# An antibody Fv against a putative quinol monooxygenase

Let's begin with the starting design, an antibody Fv whose heavy chain lies across the target's helices and whose light chain meets its strands, with a target loop held between them. The target is a putative quinol monooxygenase from Robiginitalea, possibly just one domain of it.

The target sequence: MKQLDATARFRIKPGQMEPFKKIAAQMIAAVQEKELGAGCLRYDWFYNEELSECLVREIYRDSAAVLQHMENVGPMLGQLLTISELSLQACGTPSEELKKASEGMAITYYHFEAGA

The starting design: VH: DVQLQESGPSLVKPSQTLSLTCSVTGDSIILFFWSWIRKFPGNRLEYMGYVFKDGSAIYNPSLKSRISITRDTSKNQYYLDLNSVTTEDTATYYCANLFLSYWGQGTLVTVSA VL: DIVLTQSPATLSVTPGNSVSLSCRASQSVSNNLHWYQQKSHESPRLLIKAASQRLSGIPSRFSGSGSGTDFTLSINSVETEDFGMYFCQQFILFPFTFGGGTKLEIK

Folding the sequences together gives this model.
Amino acid sequence: MKQLDATARFRIKPGQMEPFKKIAAQMIAAVQEKELGAGCLRYDWFYNEELSECLVREIYRDSAAVLQHMENVGPMLGQLLTISELSLQACGTPSEELKKASEGMAITYYHFEAGA
Amino acid sequence: DVQLQESGPSLVKPSQTLSLTCSVTGDSIILFFWSWIRKFPGNRLEYMGYVFKDGSAIYNPSLKSRISITRDTSKNQYYLDLNSVTTEDTATYYCANLFLSYWGQGTLVTVSA
Amino acid sequence: DIVLTQSPATLSVTPGNSVSLSCRASQSVSNNLHWYQQKSHESPRLLIKAASQRLSGIPSRFSGSGSGTDFTLSINSVETEDFGMYFCQQFILFPFTFGGGTKLEIK
């Protein structure tokens, strides 16, 4: 179907790494409980402490799964936006519904051309 | 499409609570966060805060003890309460989504005795 | 809070000429800088997101450039409907903040 592969990049405000990781743990738990193995196919969090950055590698079955994810983690994402900056890159074709939900965000969509 | 409309009083007395409603019509399922923004005389804009569908909210620290943003999902309505207002709270108030791609038309609130 | 400084405060232009509006941030906002237009008696309208990404329905005469701390909104061949206020805004760090605006007016 219309799989979406996303990478979220967080640049964490000075002194906020530990609060950030606490919120991240809550988000991971929610995905494990509600989404993993259903709409969410990958949800991995990677840190570079020297750069104060976090990358989240995400794969969703389709745009509806992404919308469900946004609903499930919305409060925690809202908290992260107070202590970090977010940019998003997404590979795949979003539905019109997902485009509207993400309009105004600093997100870049890449369409599929070829693969192995 | 999604449409947002602010409503409430146009005049509020100092020390009172300013209370506004944002009514949402159309396909609101795609908007998970709702925010309030105000524009002061002189064109200064301030992002006041936002609320998620579950009622959790984040507020601009400059307003922290005075502001409350709430919602009633059964009515598709979101609310702003700003306590202990002064004349410096006179502004045009807008409701919008988190990333400000959808805006209401705005409502002018004057705070004067 | 991140301060955004817009210049000039007022820009007078004859329709048909091209203009550039400046926004400078007090610290890097990467590309997370957005441009809004507000005409008289209207709510703000998002024109450009992420420094350079024009929203659907925005005329191609509008373009954005820059990254880090220095950003420019360019309008090629200004039309009469373009007059009004222009604001830059950052979504890099809460509280999200706006520039003071540039008024684009007829010369």
């Amino acid at each position: 179907m219309k799989q979406l592969d996303a990478t979220a990049r967080f640049r964490i405000k000075p002194g906020q790494m530990e609060p950030f990781k606490k919120i991240a743990a809550q988000m991971i738990a929610a995905v494990q409980e509600k989404e993993l193995g259903a709409g969410c196919l990958r949800y991995d969090w990677f840190y570079n402490e020297e750069l104060s950055e976090c990358l989240v590698r995400e794969i969703y079955r389709d745009s509806a799964a992404v919308l469900q994810h946004m609903e499930n983690v919305g409060p925690m994402l809202g908290q992260l936006l107070t202590i970090s900056e977010l940019s998003l890159q997404a590979c795949g074709t979003p539905s019109e519904e997902l485009k509207k939900a993400s309009e105004g965000m600093a997100i870049t969509y890449y369409h599929f051309e070829a693969g192995a | 499409d999604v449409q947002l409309q602010e409503s409430g009083p146009s005049l509020v007395k100092p020390s009172q609570t300013l209370s506004l409603t944002c009514s949402v019509t159309g396909d609101s399922i795609i908007l998970f966060f709702w925010s309030w923004i105000r524009k002061f005389p002189g064109n200064r804009l301030e992002y006041m805060g936002y609320v998620f569908k579950d009622g959790s909210a984040i507020y601009n620290p400059s307003l922290k003890s005075r502001i409350s943003i709430t919602r009633d999902t059964s009515k598709n309505q979101y609310y702003l309460d700003l306590n202990s207002v002064t004349t410096e709270d006179t502004a045009t108030y807008y409701c919008a989504n988190l990333f400000l791609s959808y805006w209401g038309q705005g409502t002018l609130v004057t705070v004067s005795a | 809070d991140i301060v955004l400084t817009q210049s000039p405060a007022t820009l007078s232009v004859t329709p048909g000429n091209s203009v550039s509006l400046s926004c400078r941030a007090s610290q890097s906002v990467s590309n997370n800088l957005h441009w809004y237009q507000q005409k008289s008696h209207e709510s703000p309208r998002l024109l450009i997101k992420a420094a350079s990404q024009r929203l659907s329905g925005i005329p191609s005469r509008f373009s954005g450039s820059g990254s880090g701390t220095d950003f420019t909104l360019s309008i090629n061949s200004v039309e009469t409907e373009d007059f009004g206020m222009y604001f830059c805004q950052q979504f890099i760090l809460f509280p999200f903040t706006f520039g003071g605006g540039t008024k684009l007016e007829i010369k």

Binder residues carry H: or L: for the heavy or light chain, and unprefixed residues are the target's. Numbering runs sequentially along each chain. Every structure and binding effect you will see is a computational prediction, not a measurement.

H:F32, H:F33, H:Y50 and H:F52 cover the helical stretch from L67 to G78. CDR-H3 and L:K49 meet the loop at E103 to M105, while CDR-L1 and CDR-L3 reach the strand around E85. This is our first baseline, the best design so far, on which each round builds and against which it is judged.

## Round 1: H:I58F/L:I92S

H:I58F/L:I92S is predicted to strengthen binding greatly. In CDR-H2, phenylalanine keeps isoleucine's contacts with Q79 and T82 and also covers G78. Glycine has no side chain, so it leaves room for a flat ring against the helix. In CDR-L3, serine replaces a greasy neighbour of the charged E85 with a hydrogen-bond partner, and L:S30 now bonds to E85 too.

These gains plausibly outweigh a lost backbone bond between L:F94 and L81, though we cannot divide the credit. Both changes enter the baseline.

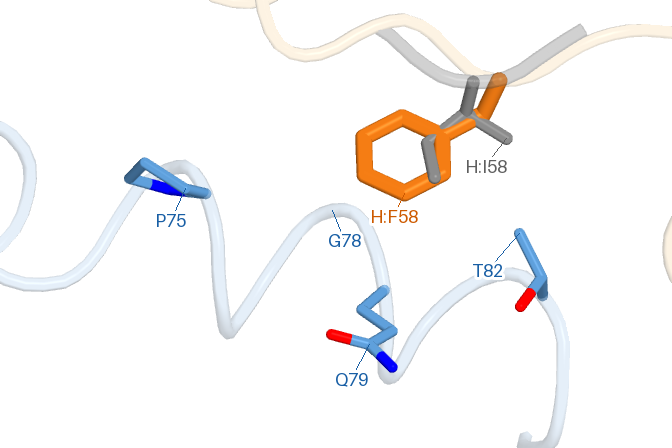
H:I58F beside P75, G78, Q79 and T82, with the old side chain gray, the new one orange and target residues blue. The close-ups each come from a single predicted structure, whose polar contacts are dashed; a bond that most other predictions lack is treated as absent in the text.

## Round 2: H:Y50D/L:S92N

This pair ranks far worse. The model cannot place the variant reliably, so we have only the old contacts to reason from. H:Y50 rests on G78 and hydrogen-bonds to its backbone, and a short, charged aspartate seems a poor substitute. Asparagine may also disturb the bond between L:S92 and E85. The baseline stands.

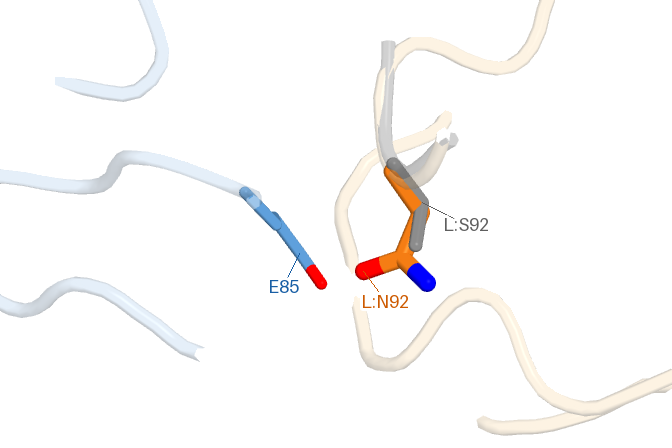
L:S92N near E85, with the variant laid onto the earlier design's pose.

## Round 3: H:Y50N/L:N32Y

Here the prediction is severely impaired binding, again without a trustworthy pose. Asparagine at H:50 is uncharged, but still lacks tyrosine's ring and reach. In CDR-L1, L:N32 hydrogen-bonds to E85, and a bulky tyrosine might crowd that strand. Either could be responsible, and we keep neither.

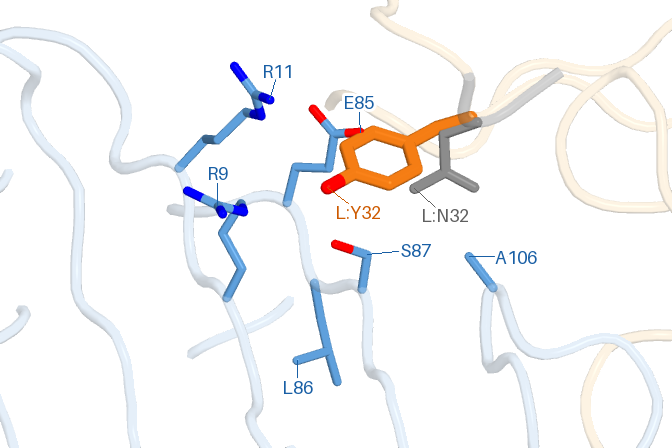
L:N32Y superposed on the earlier pose, among R9, R11, E85, L86, S87 and A106.

## Round 4: H:F99W/L:F91Q

These changes are predicted to be harmless, with no clear gain. Tryptophan in CDR-H3 keeps phenylalanine's contacts with G104 and M105 and reaches L81, but H:L98 loses L81, which looks like an even trade. L:91 only grazes the target as either residue. We stay with the baseline.

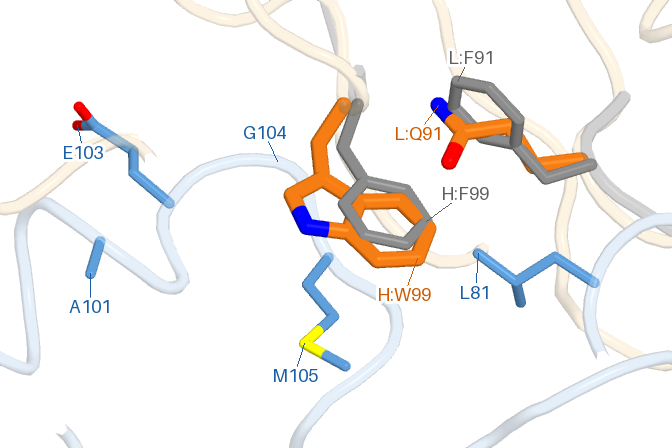
H:F99W and L:F91Q with L81, A101, E103, G104 and M105.

## Round 5: H:S56T/L:N32H

H:S56T/L:N32H outperforms the baseline in silico. Serine at H:56 only brushed P75, whereas threonine, with its extra methyl, sits against the proline ring. Histidine at L:32 keeps the bond to E85, adds one to the L86 backbone and contacts A106, which L:A50 lets go. Nearby, L:H34 gains a bond to the G104 backbone.

A compact ring that can hydrogen-bond seems well suited to this polar strand, although either change could be driving the gain. Both join the baseline.

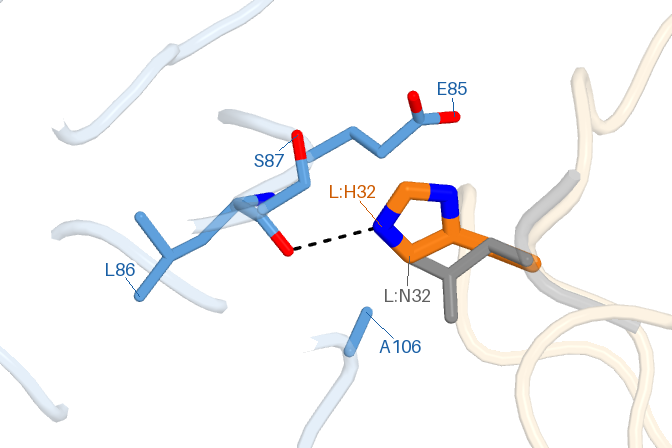
L:N32H alongside E85, L86, S87 and A106.

## Round 6: L:S30F/L:L93V

This combination is predicted to weaken binding. L:S30 gives up its hydrogen bond to E85, and the new ring lies against R11 and E85. Trading a polar partner for hydrocarbon beside these charges may be the cost. Valine at L:93 still touches K13, as leucine did, though its shorter reach could matter too. Neither is retained.

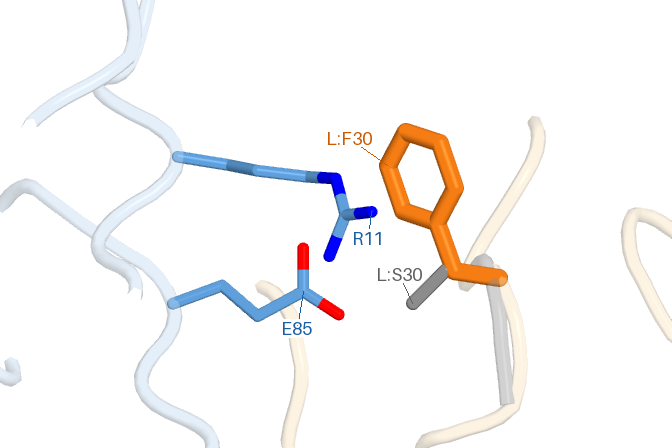
L:S30F next to R11 and E85.

## Round 7: H:S101A/L:V29I

The ranking hardly moves. Alanine stays against E103 but loses serine's bond to its backbone. H:N97 picks up such a bond, and H:Y102 switches its own from E103 to the K100 backbone, so the neighbours appear to compensate. L:29 remains at the fringe of E85 either way. The baseline is unchanged.

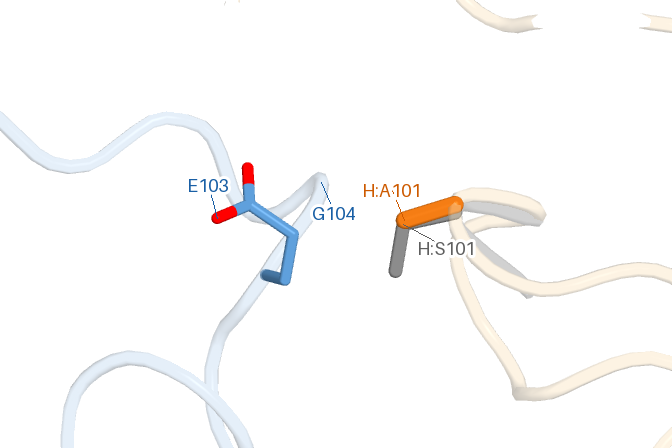
H:S101A beside E103 and G104.

## Round 8: H:Y50Q/H:F58D

This variant underperforms badly in silico, and its placement is uncertain. Both rings that covered G78 are gone, replaced by a flexible amide and a carboxylate, which probably leaves the helix poorly covered. Every replacement of H:Y50 so far has lost the pose, though always with a second change. We set the pair aside.

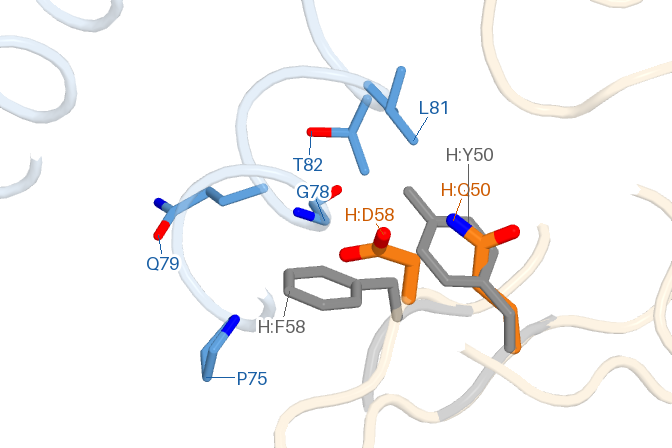
H:F58D and H:Y50Q overlaid on the earlier pose, with P75, G78, Q79, L81 and T82.

## Round 9: L:L55M/L:L93I

Predicted binding is essentially unchanged. Methionine in CDR-L2 leans on E103, which leucine scarcely reached, and isoleucine at L:93 preserves the contact with K13. Notice that L:H32 loses its bond to E85 with no net penalty. Neither change is carried forward.

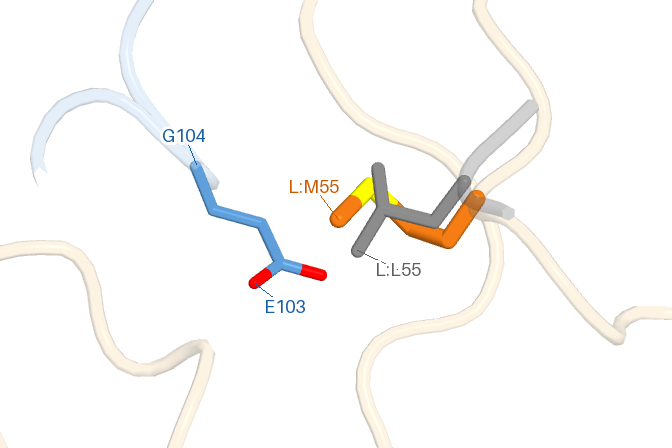
L:L55M near E103 and G104.

## Round 10: L:H34S/L:S92N

The pair is predicted to be very harmful. L:H34 bonded to the G104 backbone, while the shorter serine makes no lasting contact. In the present baseline, L:S92 hydrogen-bonds to both K13 and E85, and asparagine keeps none of those bonds, merely touching E85. Being polar is apparently not enough, and length and geometry probably count as well. The baseline holds.

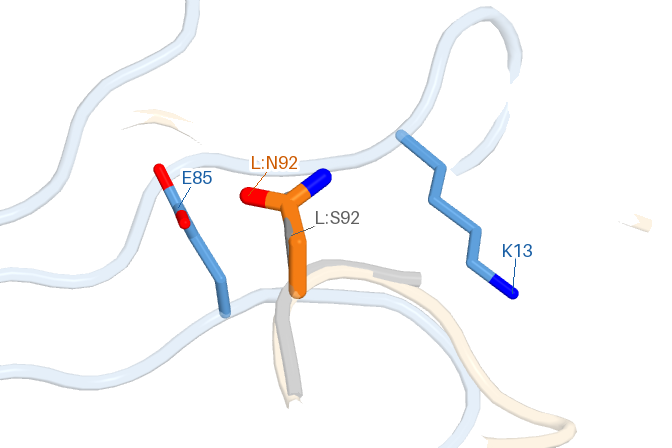
L:S92N with K13 and E85.

## Round 11: H:F52R/L:L93N

H:F52R/L:L93N ranks much worse, and no reliable pose emerges. You might expect arginine to welcome the nearby E71, but H:F52 also covers G74 and P75, a nonpolar patch that probably prefers a ring to a flexible charge. Asparagine at L:93 also removes a hydrophobic neighbour of K13. We cannot separate the effects, and both changes are dropped.

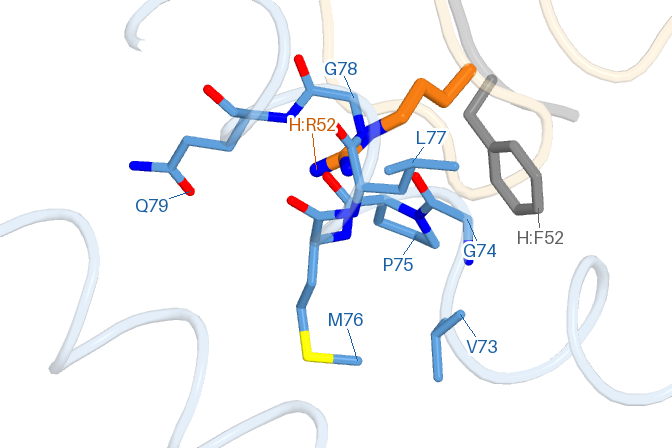
H:F52R placed on the earlier design's pose, beside target residues V73 through Q79.

## Round 12: H:T56I/H:F99L

Binding is predicted to weaken sharply. Yet isoleucine still touches P75, and leucine still touches G104 and M105. L:H32 loses its bond to E85, but round 9 tolerated that, so the contacts don't explain this result. Perhaps H:99 needs an aromatic face, as both phenylalanine and tryptophan provide. We keep the baseline.

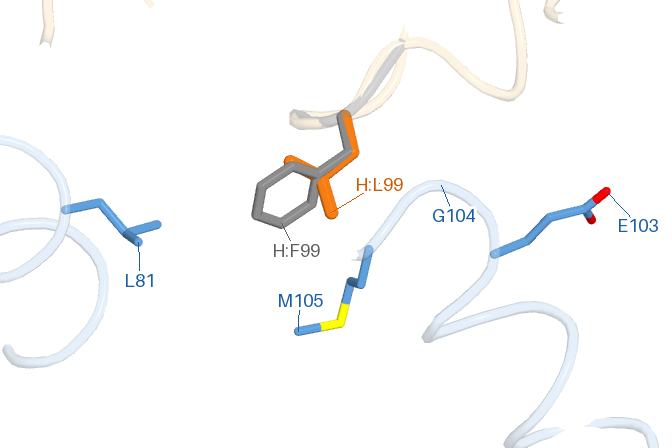
H:F99L among L81, E103, G104 and M105.

## Round 13: H:F52H/L:S92T

This design ranks far below the baseline. Histidine keeps G74 and P75 but loses phenylalanine's contact with E71, and H:Y50 no longer lies against G78. Threonine at L:92 touches E85 without serine's bonds to it or to K13. It has a hydroxyl too, so its extra methyl may spoil the geometry. With losses at both sites, the blame is uncertain, and neither change stays.

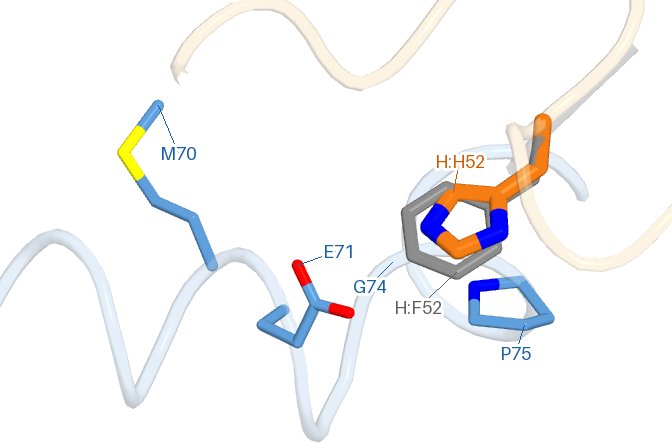
H:F52H with M70, E71, G74 and P75.

## Round 14: H:I30W/H:F58Y

These changes are predicted to be neutral. Tryptophan in CDR-H1 meets the same E97, K100 and A101 as isoleucine, so the extra bulk seems to buy little. Tyrosine at H:58 preserves the ring's contacts with G78, Q79 and T82 and adds a bond to the P75 backbone, perhaps only replacing one to water. The baseline remains.

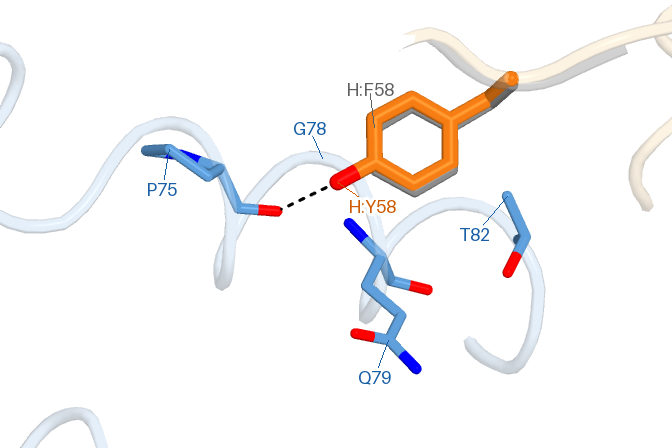
H:F58Y against P75, G78, Q79 and T82.

## Round 15: H:F58Y/H:F99L

H:F58Y/H:F99L is predicted to impair binding greatly. Tyrosine keeps the ring's contacts and bonds to the backbone of P75 and Q79, while leucine again retains G104 and M105. H:F58Y was tolerated in round 14, and H:F99L has now ranked far worse with different partners. That points to leucine, possibly because it fills the space against the loop less well than a ring. The pair is not adopted.

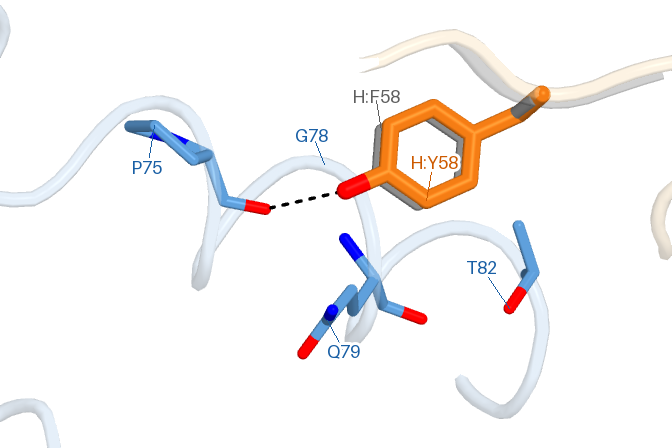
H:F58Y with the helix residues P75, G78, Q79 and T82.

## What this target wants

The best design overall is the one from round 5, carrying H:S56T/H:I58F/L:N32H/L:I92S. It ranks far better than the start, and its interface is predicted with confidence.

The final design: VH: DVQLQESGPSLVKPSQTLSLTCSVTGDSIILFFWSWIRKFPGNRLEYMGYVFKDGTAFYNPSLKSRISITRDTSKNQYYLDLNSVTTEDTATYYCANLFLSYWGQGTLVTVSA VL: DIVLTQSPATLSVTPGNSVSLSCRASQSVSNHLHWYQQKSHESPRLLIKAASQRLSGIPSRFSGSGSGTDFTLSINSVETEDFGMYFCQQFSLFPFTFGGGTKLEIK

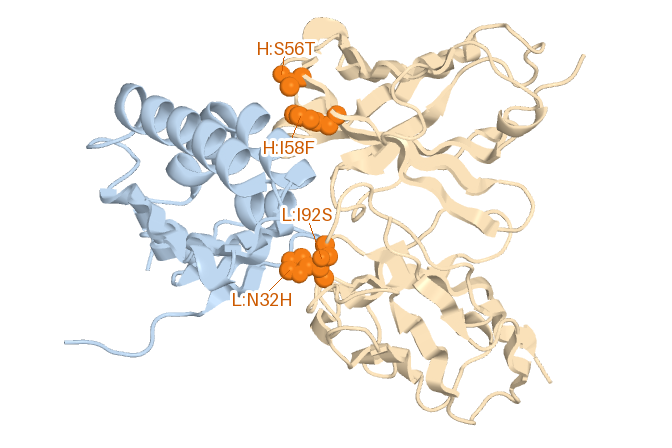
The final complex, with the target pale blue, the binder pale orange and side chains that differ from the start as orange spheres.

Changes always came in pairs, so each preference is an inference. Over the helical surface around G74, P75 and G78, the predictions favor aromatic rings: tyrosine at H:50, phenylalanine at H:52, and phenylalanine or tyrosine at H:58, with threonine at H:56 beside the proline. Against G104 and M105, they favor phenylalanine or tryptophan at H:99.

Around K13, E85 and the neighbouring backbone, they favor compact hydrogen-bonding side chains: serine at L:30 and L:92, and histidine at L:32 and L:34. Leucine or isoleucine suits L:93, while H:30, H:101, L:29, L:55 and L:91 tolerate the alternatives tried.

The predictions disfavor swapping the CDR-H2 rings for charged or more polar side chains, putting leucine at H:99, enlarging L:S92, and placing bulky aromatics at L:30 or L:32. In short, they favor rings on the glycine-rich surfaces and small, well-placed polar groups around E85.